# Fitting a minibinder to a Mytilus C1q domain

The binder covers a surface of strands and adjoining loops on a C1q domain-containing protein from Mytilus, where hydrophobic side chains lie beside a patch of serines and threonines. All complexes here are computer models, and their binding outcomes are predicted rather than measured.

Target sequence: MKQKRRPDRSDRSAVMFYALIKSGSVIYLNAKSTVVFESVILNIGSHYNSNDGVFVAPRKGVYLFSWTVSSAGSKYILTQLVVQNRIISNAGETDMDAVYHSASMTALCRMQKDDHAFIRTTAYGGEHAIYSYDQRPRSSFLGMLVHNEN

Starting binder: MDFSSFTSEEQLIAFAGIFLNWEQAGKKLVSEEDKEIEKEFEKFSKENNVSQEEVIAEVKALIKKN

Computed backbone of the complex, before any changes:
């Protein structure tokens, strides 16, 4: 129904990915371990690598990231968004008394061309765990370019 | 924020993905980033005659297939 043309692909092509952790997964992670969201819903321009969990900015701009991580029982999952060795934001607090618990965060950040962005566990604590169950909230990672900068 | 480089379907997926993340955590949304996202959704909602609940439902169905 919409008639709007996609912008010129050379400098203004869409950049977006949305990926989840596969349903039925239980993942144990040490501190400072990259979280891989391997189940790709959308990956415009193929800038997100579902094998290593890393997004590479194809050009300078302001990027929006949104992510959620979920765990269960007495396990915890504390994560942070990292852009080129800088910790941008934490999605951190979970209610470990709950049977299933989630934490999420949204961040806007400036990236240069070829900057890497990814979600990793924090340095806090020992072993983190991600629990991903069918018909319950799944851990997910979304990123998109929302402002081009020359 | 400028969402004009995305098709309506891509914008729908983006908004729904973000809203699902907010719902999952039970987080109340008061940051400037959250307000800006809500403003962009209001524009999208009017242009496409869709509610927040409708976009969430559509993407939940898409997620189930994956």
């Amino acid at each position: 129904m919409k008639q709007k043309r996609r912008p010129d692909r050379s400098d203004r092509s869409a950049v977006m990915f949305y990926a989840l952790i596969k349903s039925g997964s239980v993942i144990y992670l040490n501190a400072k371990s990259t979280v891989v969201f391997e189940s790709v819903i959308l990956n415009i321009g193929s800038h997100y690598n579902s094998n290593d969990g890393v997004f590479v900015a194809p050009r300078k701009g302001v990027y929006l990231f949104s992510w959620t991580v979920s765990s269960a029982g007495s396990k915890y999952i504390l994560t942070q968004l990292v852009v080129q060795n800088r910790i941008i934001s934490n999605a951190g607090e979970t209610d470990m008394d709950a049977v299933y618990h989630s934490a999420s965060m949204t961040a806007l950040c400036r990236m240069q061309k070829d900057d890497h962005a990814f979600i990793r566990t924090t340095a806090y604590g020992g072993e983190h765990a991600i629990y991903s169950y069918d018909q319950r909230p799944r851990s997910s990672f979304l990123g998109m370019l929302v402002h081009n900068e020359n | 924020m400028d969402f004009s480089s995305f098709t309506s379907e891509e914008q729908l997926i983006a908004f729904a993905g973000i809203f699902l993340n907010w719902e999952q955590a039970g987080k109340k949304l008061v940051s400037e980033e959250d307000k800006e996202i809500e403003k962009e959704f209001e524009k999208f909602s009017k242009e496409n005659n869709v509610s927040q609940e409708e976009v969430i439902a559509e993407v939940k169905a898409l997620i189930k297939k994956n």

The 66-residue binder has three helices. Each mutant is made from, and compared with, the best design so far, called the incumbent. Residues are the binder's unless labelled as the target's.

## Phenylalanine 3 to tyrosine, glutamate 10 to alanine, glutamate 47 to aspartate, leucine 62 to phenylalanine

Q: How does this mutant fare?

A: The modelled interaction gets much weaker. Previously, Phe3 met target Met144 and Val146, Glu10 paired with target Arg6, and Leu62 touched target Ile41. The mutant cannot be placed reliably, leaving the cause unresolved.

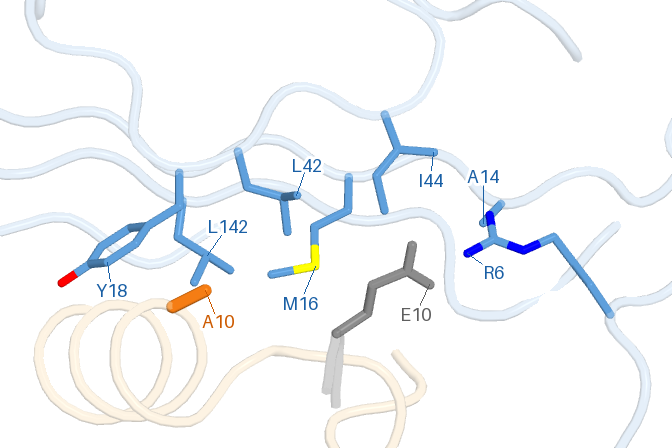
Glutamate 10 to alanine, overlaid on the incumbent's pose near target Arg6 and Ile44, with the old side chain gray, the new orange and target residues blue. Throughout, dashed lines are the polar contacts of just the one model drawn; the text follows the consensus of the predictions, so the two can differ.

## Glutamate 47 to arginine, asparagine 66 to aspartate

Q: What do these charge changes do?

A: Predicted binding holds level, so the incumbent stays. Asp66 keeps target Ile41, adding a hydrogen bond to target Ser39 and a salt bridge to target Arg138. Arg47 makes no lasting contact. Exposed polar bonds may gain little because water competes for them.

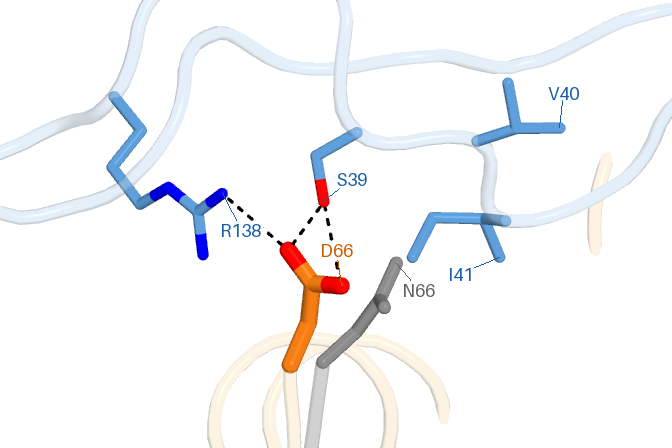
Asparagine 66 to aspartate, near target Ser39, Ile41 and Arg138.

## Glycine 17 to tyrosine, isoleucine 18 to threonine

Q: How does helix 1 respond?

A: The pair is predicted to weaken binding sharply. Both original residues grazed target Leu142, and the mutant has no dependable placement. Tyrosine may crowd the interface, or threonine may be too polar.

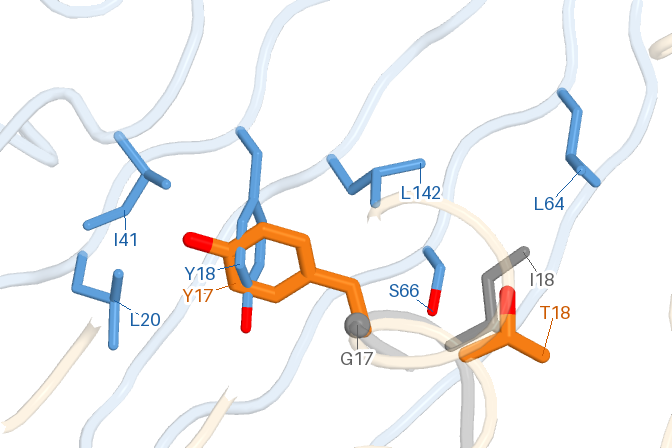
Glycine 17 to tyrosine and isoleucine 18 to threonine, overlaid near target Tyr18 and Leu142.

## Isoleucine 18 to threonine, asparagine 66 to histidine

Q: What if threonine has another partner?

A: Again the modelled interaction gets much weaker. His66 retains target Ile41 and Thr18 still only brushes the surface, but Asn21 loses a backbone hydrogen bond with target Ser104. Threonine, a poor helix former, may disturb that neighbourhood.

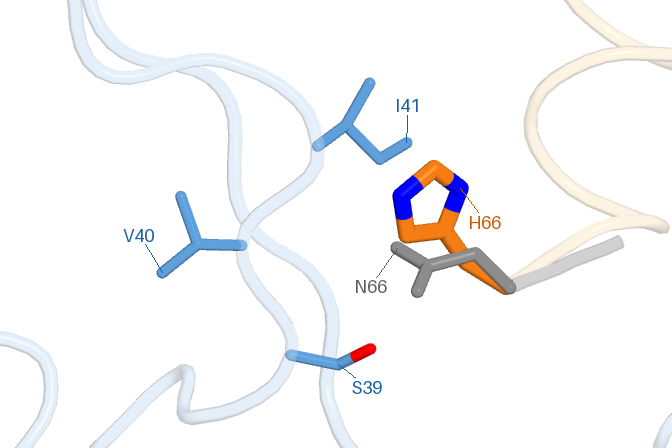
Asparagine 66 to histidine, beside target Ser39, Val40 and Ile41.

## Serine 5 to leucine, phenylalanine 6 to tyrosine

Q: What happens in the opening loop?

A: The modelled interaction gets stronger, and both mutations are kept. Tyr6 preserves phenylalanine's packing and adds hydrogen bonds to the backbone of target Val15 and Leu145. Leu5 rests on target Leu145, whereas serine only skimmed the surface. Either could contribute.

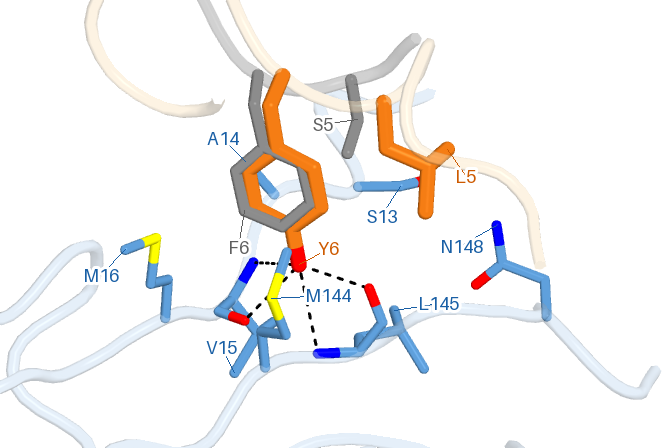
Serine 5 to leucine and phenylalanine 6 to tyrosine, near target Val15 and Leu145.

## Glycine 17 to leucine, asparagine 21 to leucine, glutamine 24 to valine, lysine 27 to serine

Q: What does a greasier helix do?

A: It is predicted to weaken binding greatly, and its placement becomes uncertain. Asn21 hydrogen-bonded to target Ser66, Thr68 and Ser140, which leucine's side chain cannot do. That is one plausible cause among four mutations.

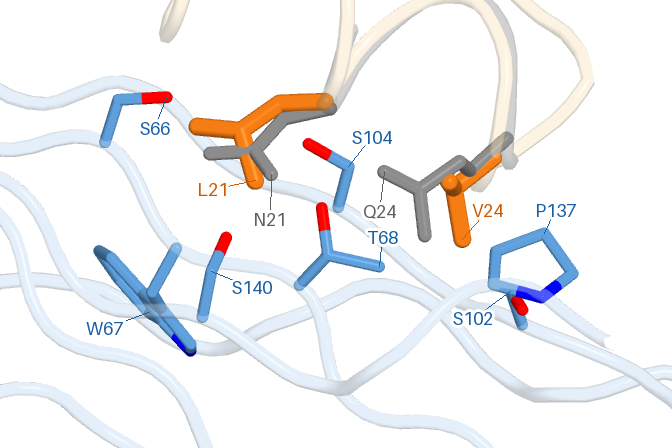
Asparagine 21 to leucine and glutamine 24 to valine, overlaid near target Thr68 and Ser140.

## Tyrosine 6 to leucine, asparagine 66 to histidine

Q: Does the tyrosine ring matter?

A: Predicted binding barely changes, and neither mutation is kept. Leu6 retains only target Met16, while His66 stays on target Ile41. The contacts do not explain this tolerance.

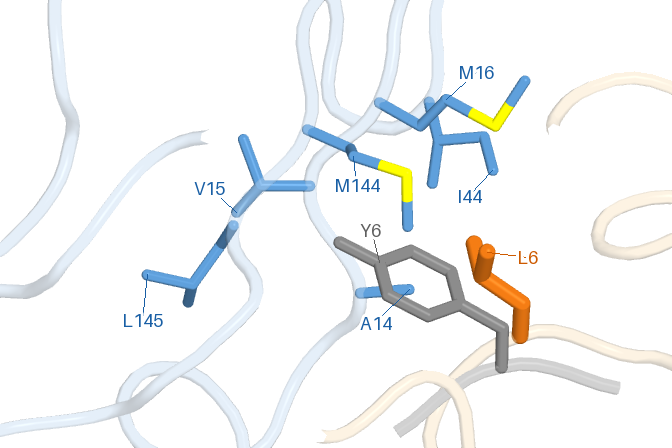
Tyrosine 6 to leucine, near target Met16 and Met144.

## Alanine 16 to glycine, asparagine 66 to histidine

Q: And histidine alongside glycine?

A: This pair is predicted to strengthen binding and joins the incumbent. His66 now reaches beyond target Ile41 to target Ser39 and Val40, hydrogen-bonding to the latter's backbone. Position 16 makes no persistent contact, yet earlier His66 mutants brought no gain, so glycine may matter indirectly.

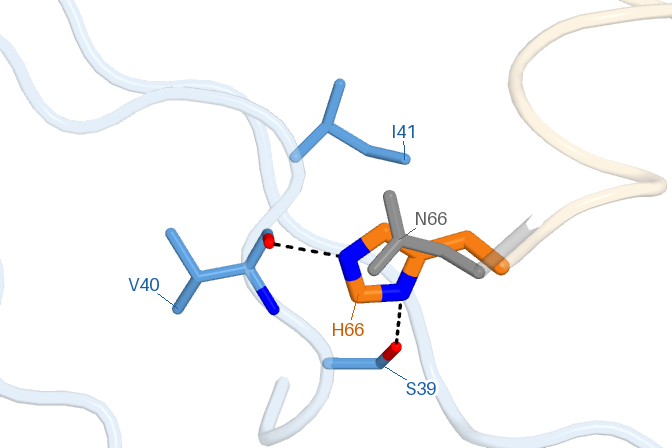
Asparagine 66 to histidine, with target Ser39, Val40 and Ile41.

## Phenylalanine 3 to tryptophan, leucine 5 to alanine, alanine 14 to threonine, alanine 25 to isoleucine

Q: What follows from resizing these side chains?

A: The modelled interaction gets far weaker, with no trustworthy arrangement. Ala14 lay against target Met16 and Met144, and Ala25 against target Ser102 through Ser104. Branched replacements may fit poorly, though no mutation is isolated.

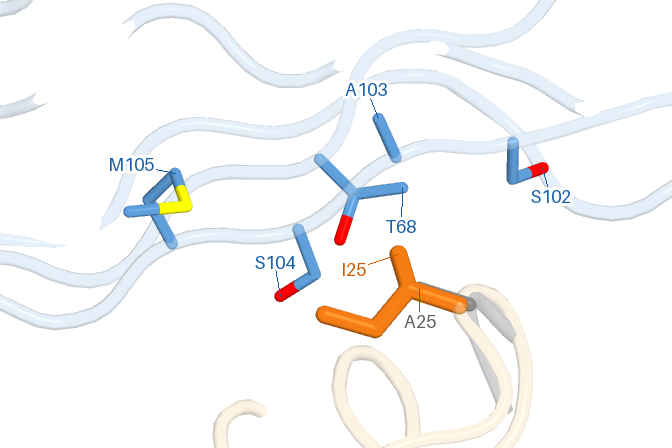
Alanine 25 to isoleucine, overlaid near target Ser102, Ala103 and Ser104.

## Phenylalanine 3 to tyrosine, glutamate 10 to aspartate

Q: Do conservative mutations register?

A: These are predicted to weaken binding. The shorter Asp10 loses the salt bridge to target Arg12, while Tyr3 brings a hydroxyl to a hydrophobic patch, target Met144 and Val146. Either might be costly.

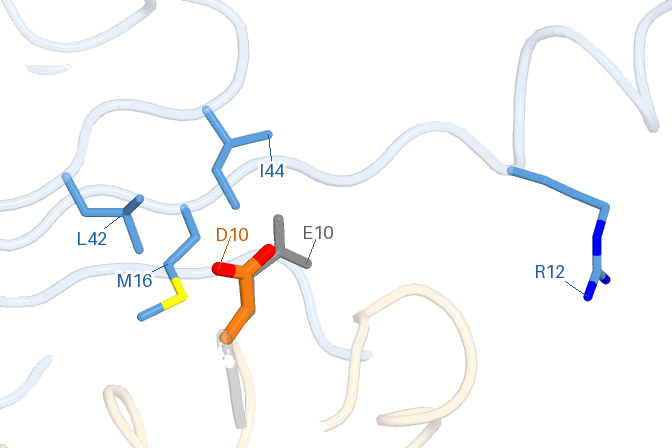
Glutamate 10 to aspartate, near target Arg12 and Ile44.

## Glutamine 24 to serine, serine 31 to glycine, glutamate 33 to leucine, glutamate 42 to aspartate

Q: How does this combination compare?

A: The modelled interaction is essentially unchanged, and the incumbent remains. Leu33 spreads from target Leu108 onto target Leu64, Thr106 and Ala107, while Ser24 loses target Thr68, perhaps cancelling any gain. Positions 31 and 42 make no sustained contact.

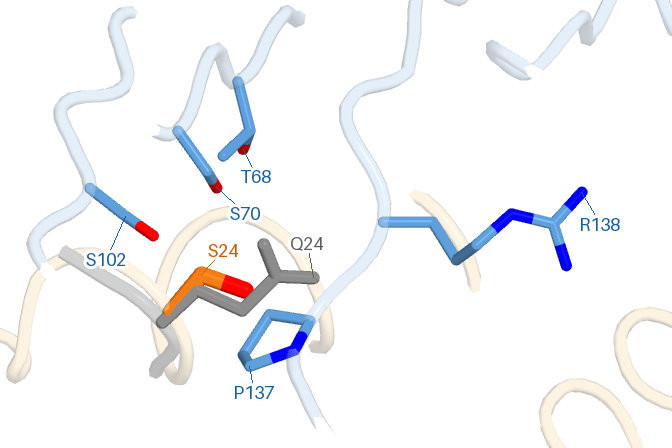
Glutamine 24 to serine, near target Thr68 and Pro137.

## Glutamate 10 to methionine, glutamine 24 to glutamate

Q: What if a negative charge moves?

A: The modelled interaction gets much weaker, and the binder shifts. Met10 cannot form the salt bridge with target Arg12, and Glu24 loses target Thr68. The two effects cannot be separated.

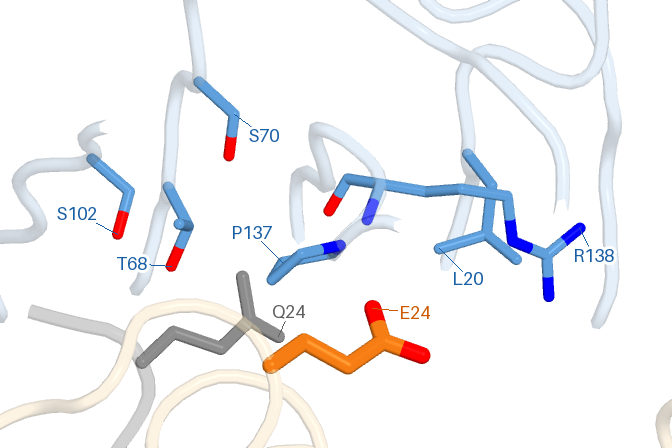
Glutamine 24 to glutamate, near target Thr68, Pro137 and Arg138.

## Glycine 17 to alanine, leucine 29 to proline, glutamate 32 to proline, glutamate 33 to valine

Q: What do small hydrophobics and prolines bring?

A: Together they are predicted to strengthen binding, and all are carried forward. Ala17 settles against target Tyr18, which glycine only grazed, and Val33 keeps target Leu108. The prolines lack stable contacts but may stiffen the turn into helix 2. Credit belongs to the set.

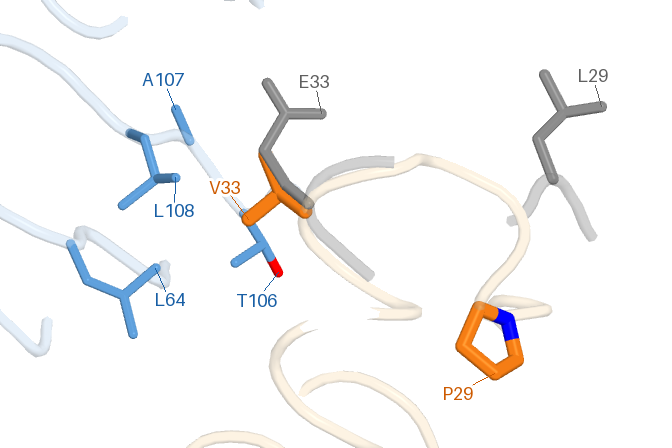
Glutamate 33 to valine and leucine 29 to proline, with target Leu64 and Leu108.

## Alanine 14 to phenylalanine, glutamine 24 to aspartate

Q: How do a ring and an acid fare?

A: Predicted binding stays similar, so neither is adopted. Phe14 trades target Met16 for target Leu64 and Leu142. Asp24 loses target Thr68 and the hydrogen bond to target Arg138's backbone, possibly offsetting the new packing.

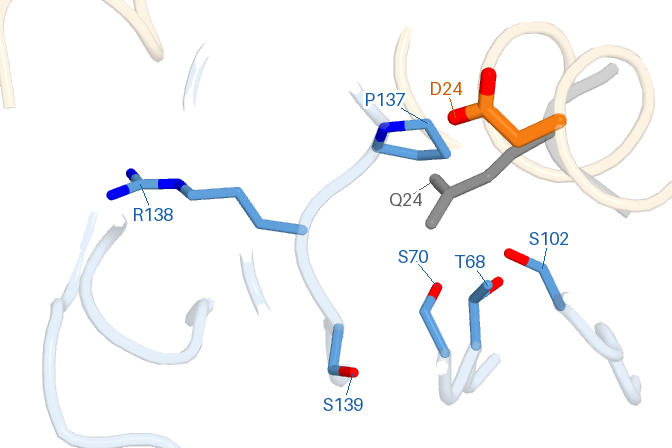
Glutamine 24 to aspartate, near target Thr68, Pro137 and Arg138.

## Leucine 20 to glutamine, alanine 25 to glycine

Q: Does trimming hydrophobic surface matter here?

A: The modelled interaction hardly moves, and the incumbent stands. Position 20 is marginal with either residue. Gly25 loosens contact with target Ser102 through Ser104, but a backbone hydrogen bond between Asn21 and target Ser104 may compensate.

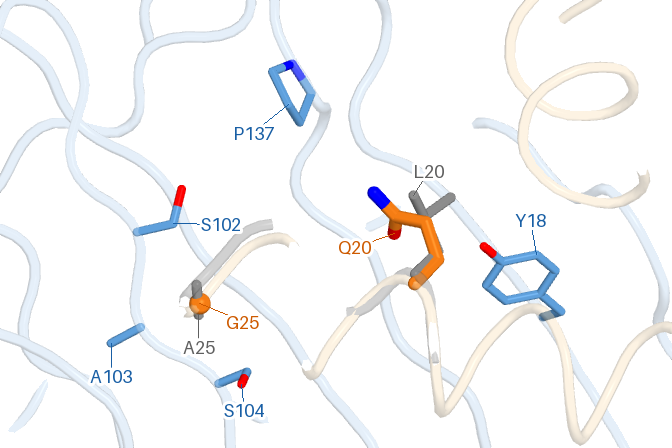
Leucine 20 to glutamine and alanine 25 to glycine, near target Tyr18 and Ser104.

## Glutamate 10 to aspartate, aspartate 34 to glutamate

Q: What if two acids swap lengths?

A: Predicted binding is about the same, and neither is retained. Asp10 again loses target Arg12, and Glu34 drops a hydrogen bond to target Thr106. This suggests Tyr3 was the earlier liability, although the incumbent has since changed.

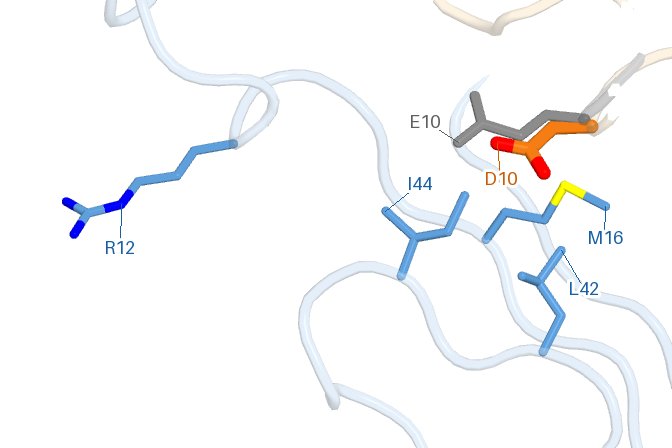
Glutamate 10 to aspartate, with target Arg12 and Ile44.

## Tyrosine 6 to leucine, glutamate 47 to lysine

Q: How does Leu6 fare in this incumbent?

A: The modelled interaction remains comparable, and nothing is carried forward. Leu6 gives up tyrosine's hydrogen bonds but keeps target Met16 and Met144, so hydrophobic packing may suffice. Position 47 remains unengaged.

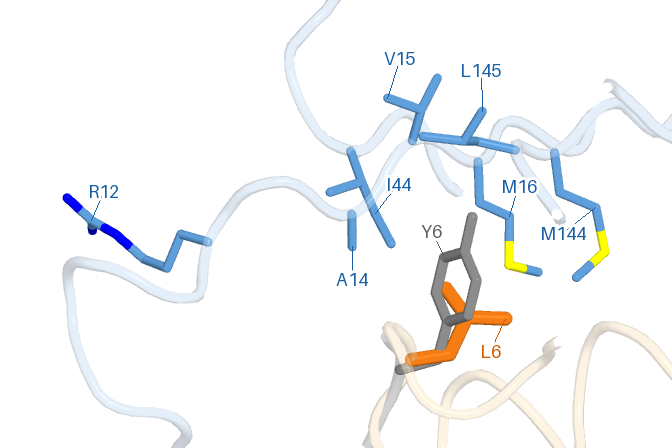
Tyrosine 6 to leucine, beside target Met16, Met144 and Leu145.

## Glutamate 10 to lysine, histidine 66 to phenylalanine

Q: What about reversing a charge and exchanging a ring?

A: Predicted binding changes little, leaving the incumbent in place. Lys10 loses target Arg12 but lies against target Leu42 and Ile44, while Phe66 keeps target Ile41 and adds target Val40. The salt bridge appears dispensable.

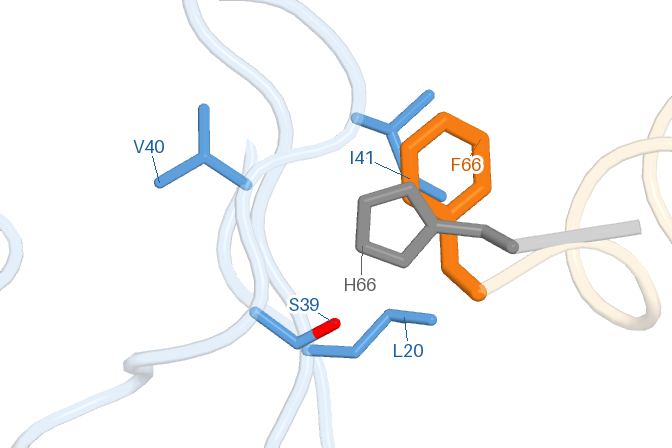
Histidine 66 to phenylalanine, near target Val40 and Ile41.

## The best design

Final sequence: MDFSLYTSEEQLIAFGAIFLNWEQAGKKPVSPVDKEIEKEFEKFSKENNVSQEEVIAEVKALIKKH

This design carries Leu5, Tyr6, Gly16, Ala17, Pro29, Pro32, Val33 and His66. Its modelled interaction is far stronger than the starting binder's, and its interface is confidently predicted.

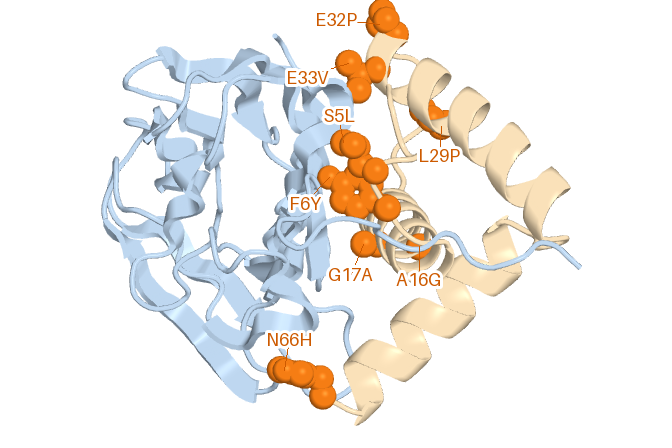
The final complex, with the target pale blue, the binder pale orange and mutated side chains as orange spheres.

## What this target wants

The predictions favor hydrophobic cover for target Met16, Met144 and Leu145, supplied by Phe3, Leu5, Tyr6, Ile13 and Ala14. Tyr6 also bonds to the target backbone, though leucine is tolerated. At the polar patch, the favored designs keep hydrogen-bonding side chains: Asn21 for target Ser66, Thr68 and Ser140, and Trp22 for target Thr106.

They also place a small alanine at 17 against target Tyr18, hydrophobic Ile18 against target Leu142, Val33 against target Leu108, and Leu62 and a ring at 66 against target Ile41. Positions 10 and 24 accept several polar residues, and salt bridges seem to count for little.

The predictions discourage bulk at 17, threonine at 18, tyrosine or tryptophan at 3, leucine at 21, isoleucine at 25, and Met10 combined with Glu24. Each warning is an inference, because none of these mutations appears alone.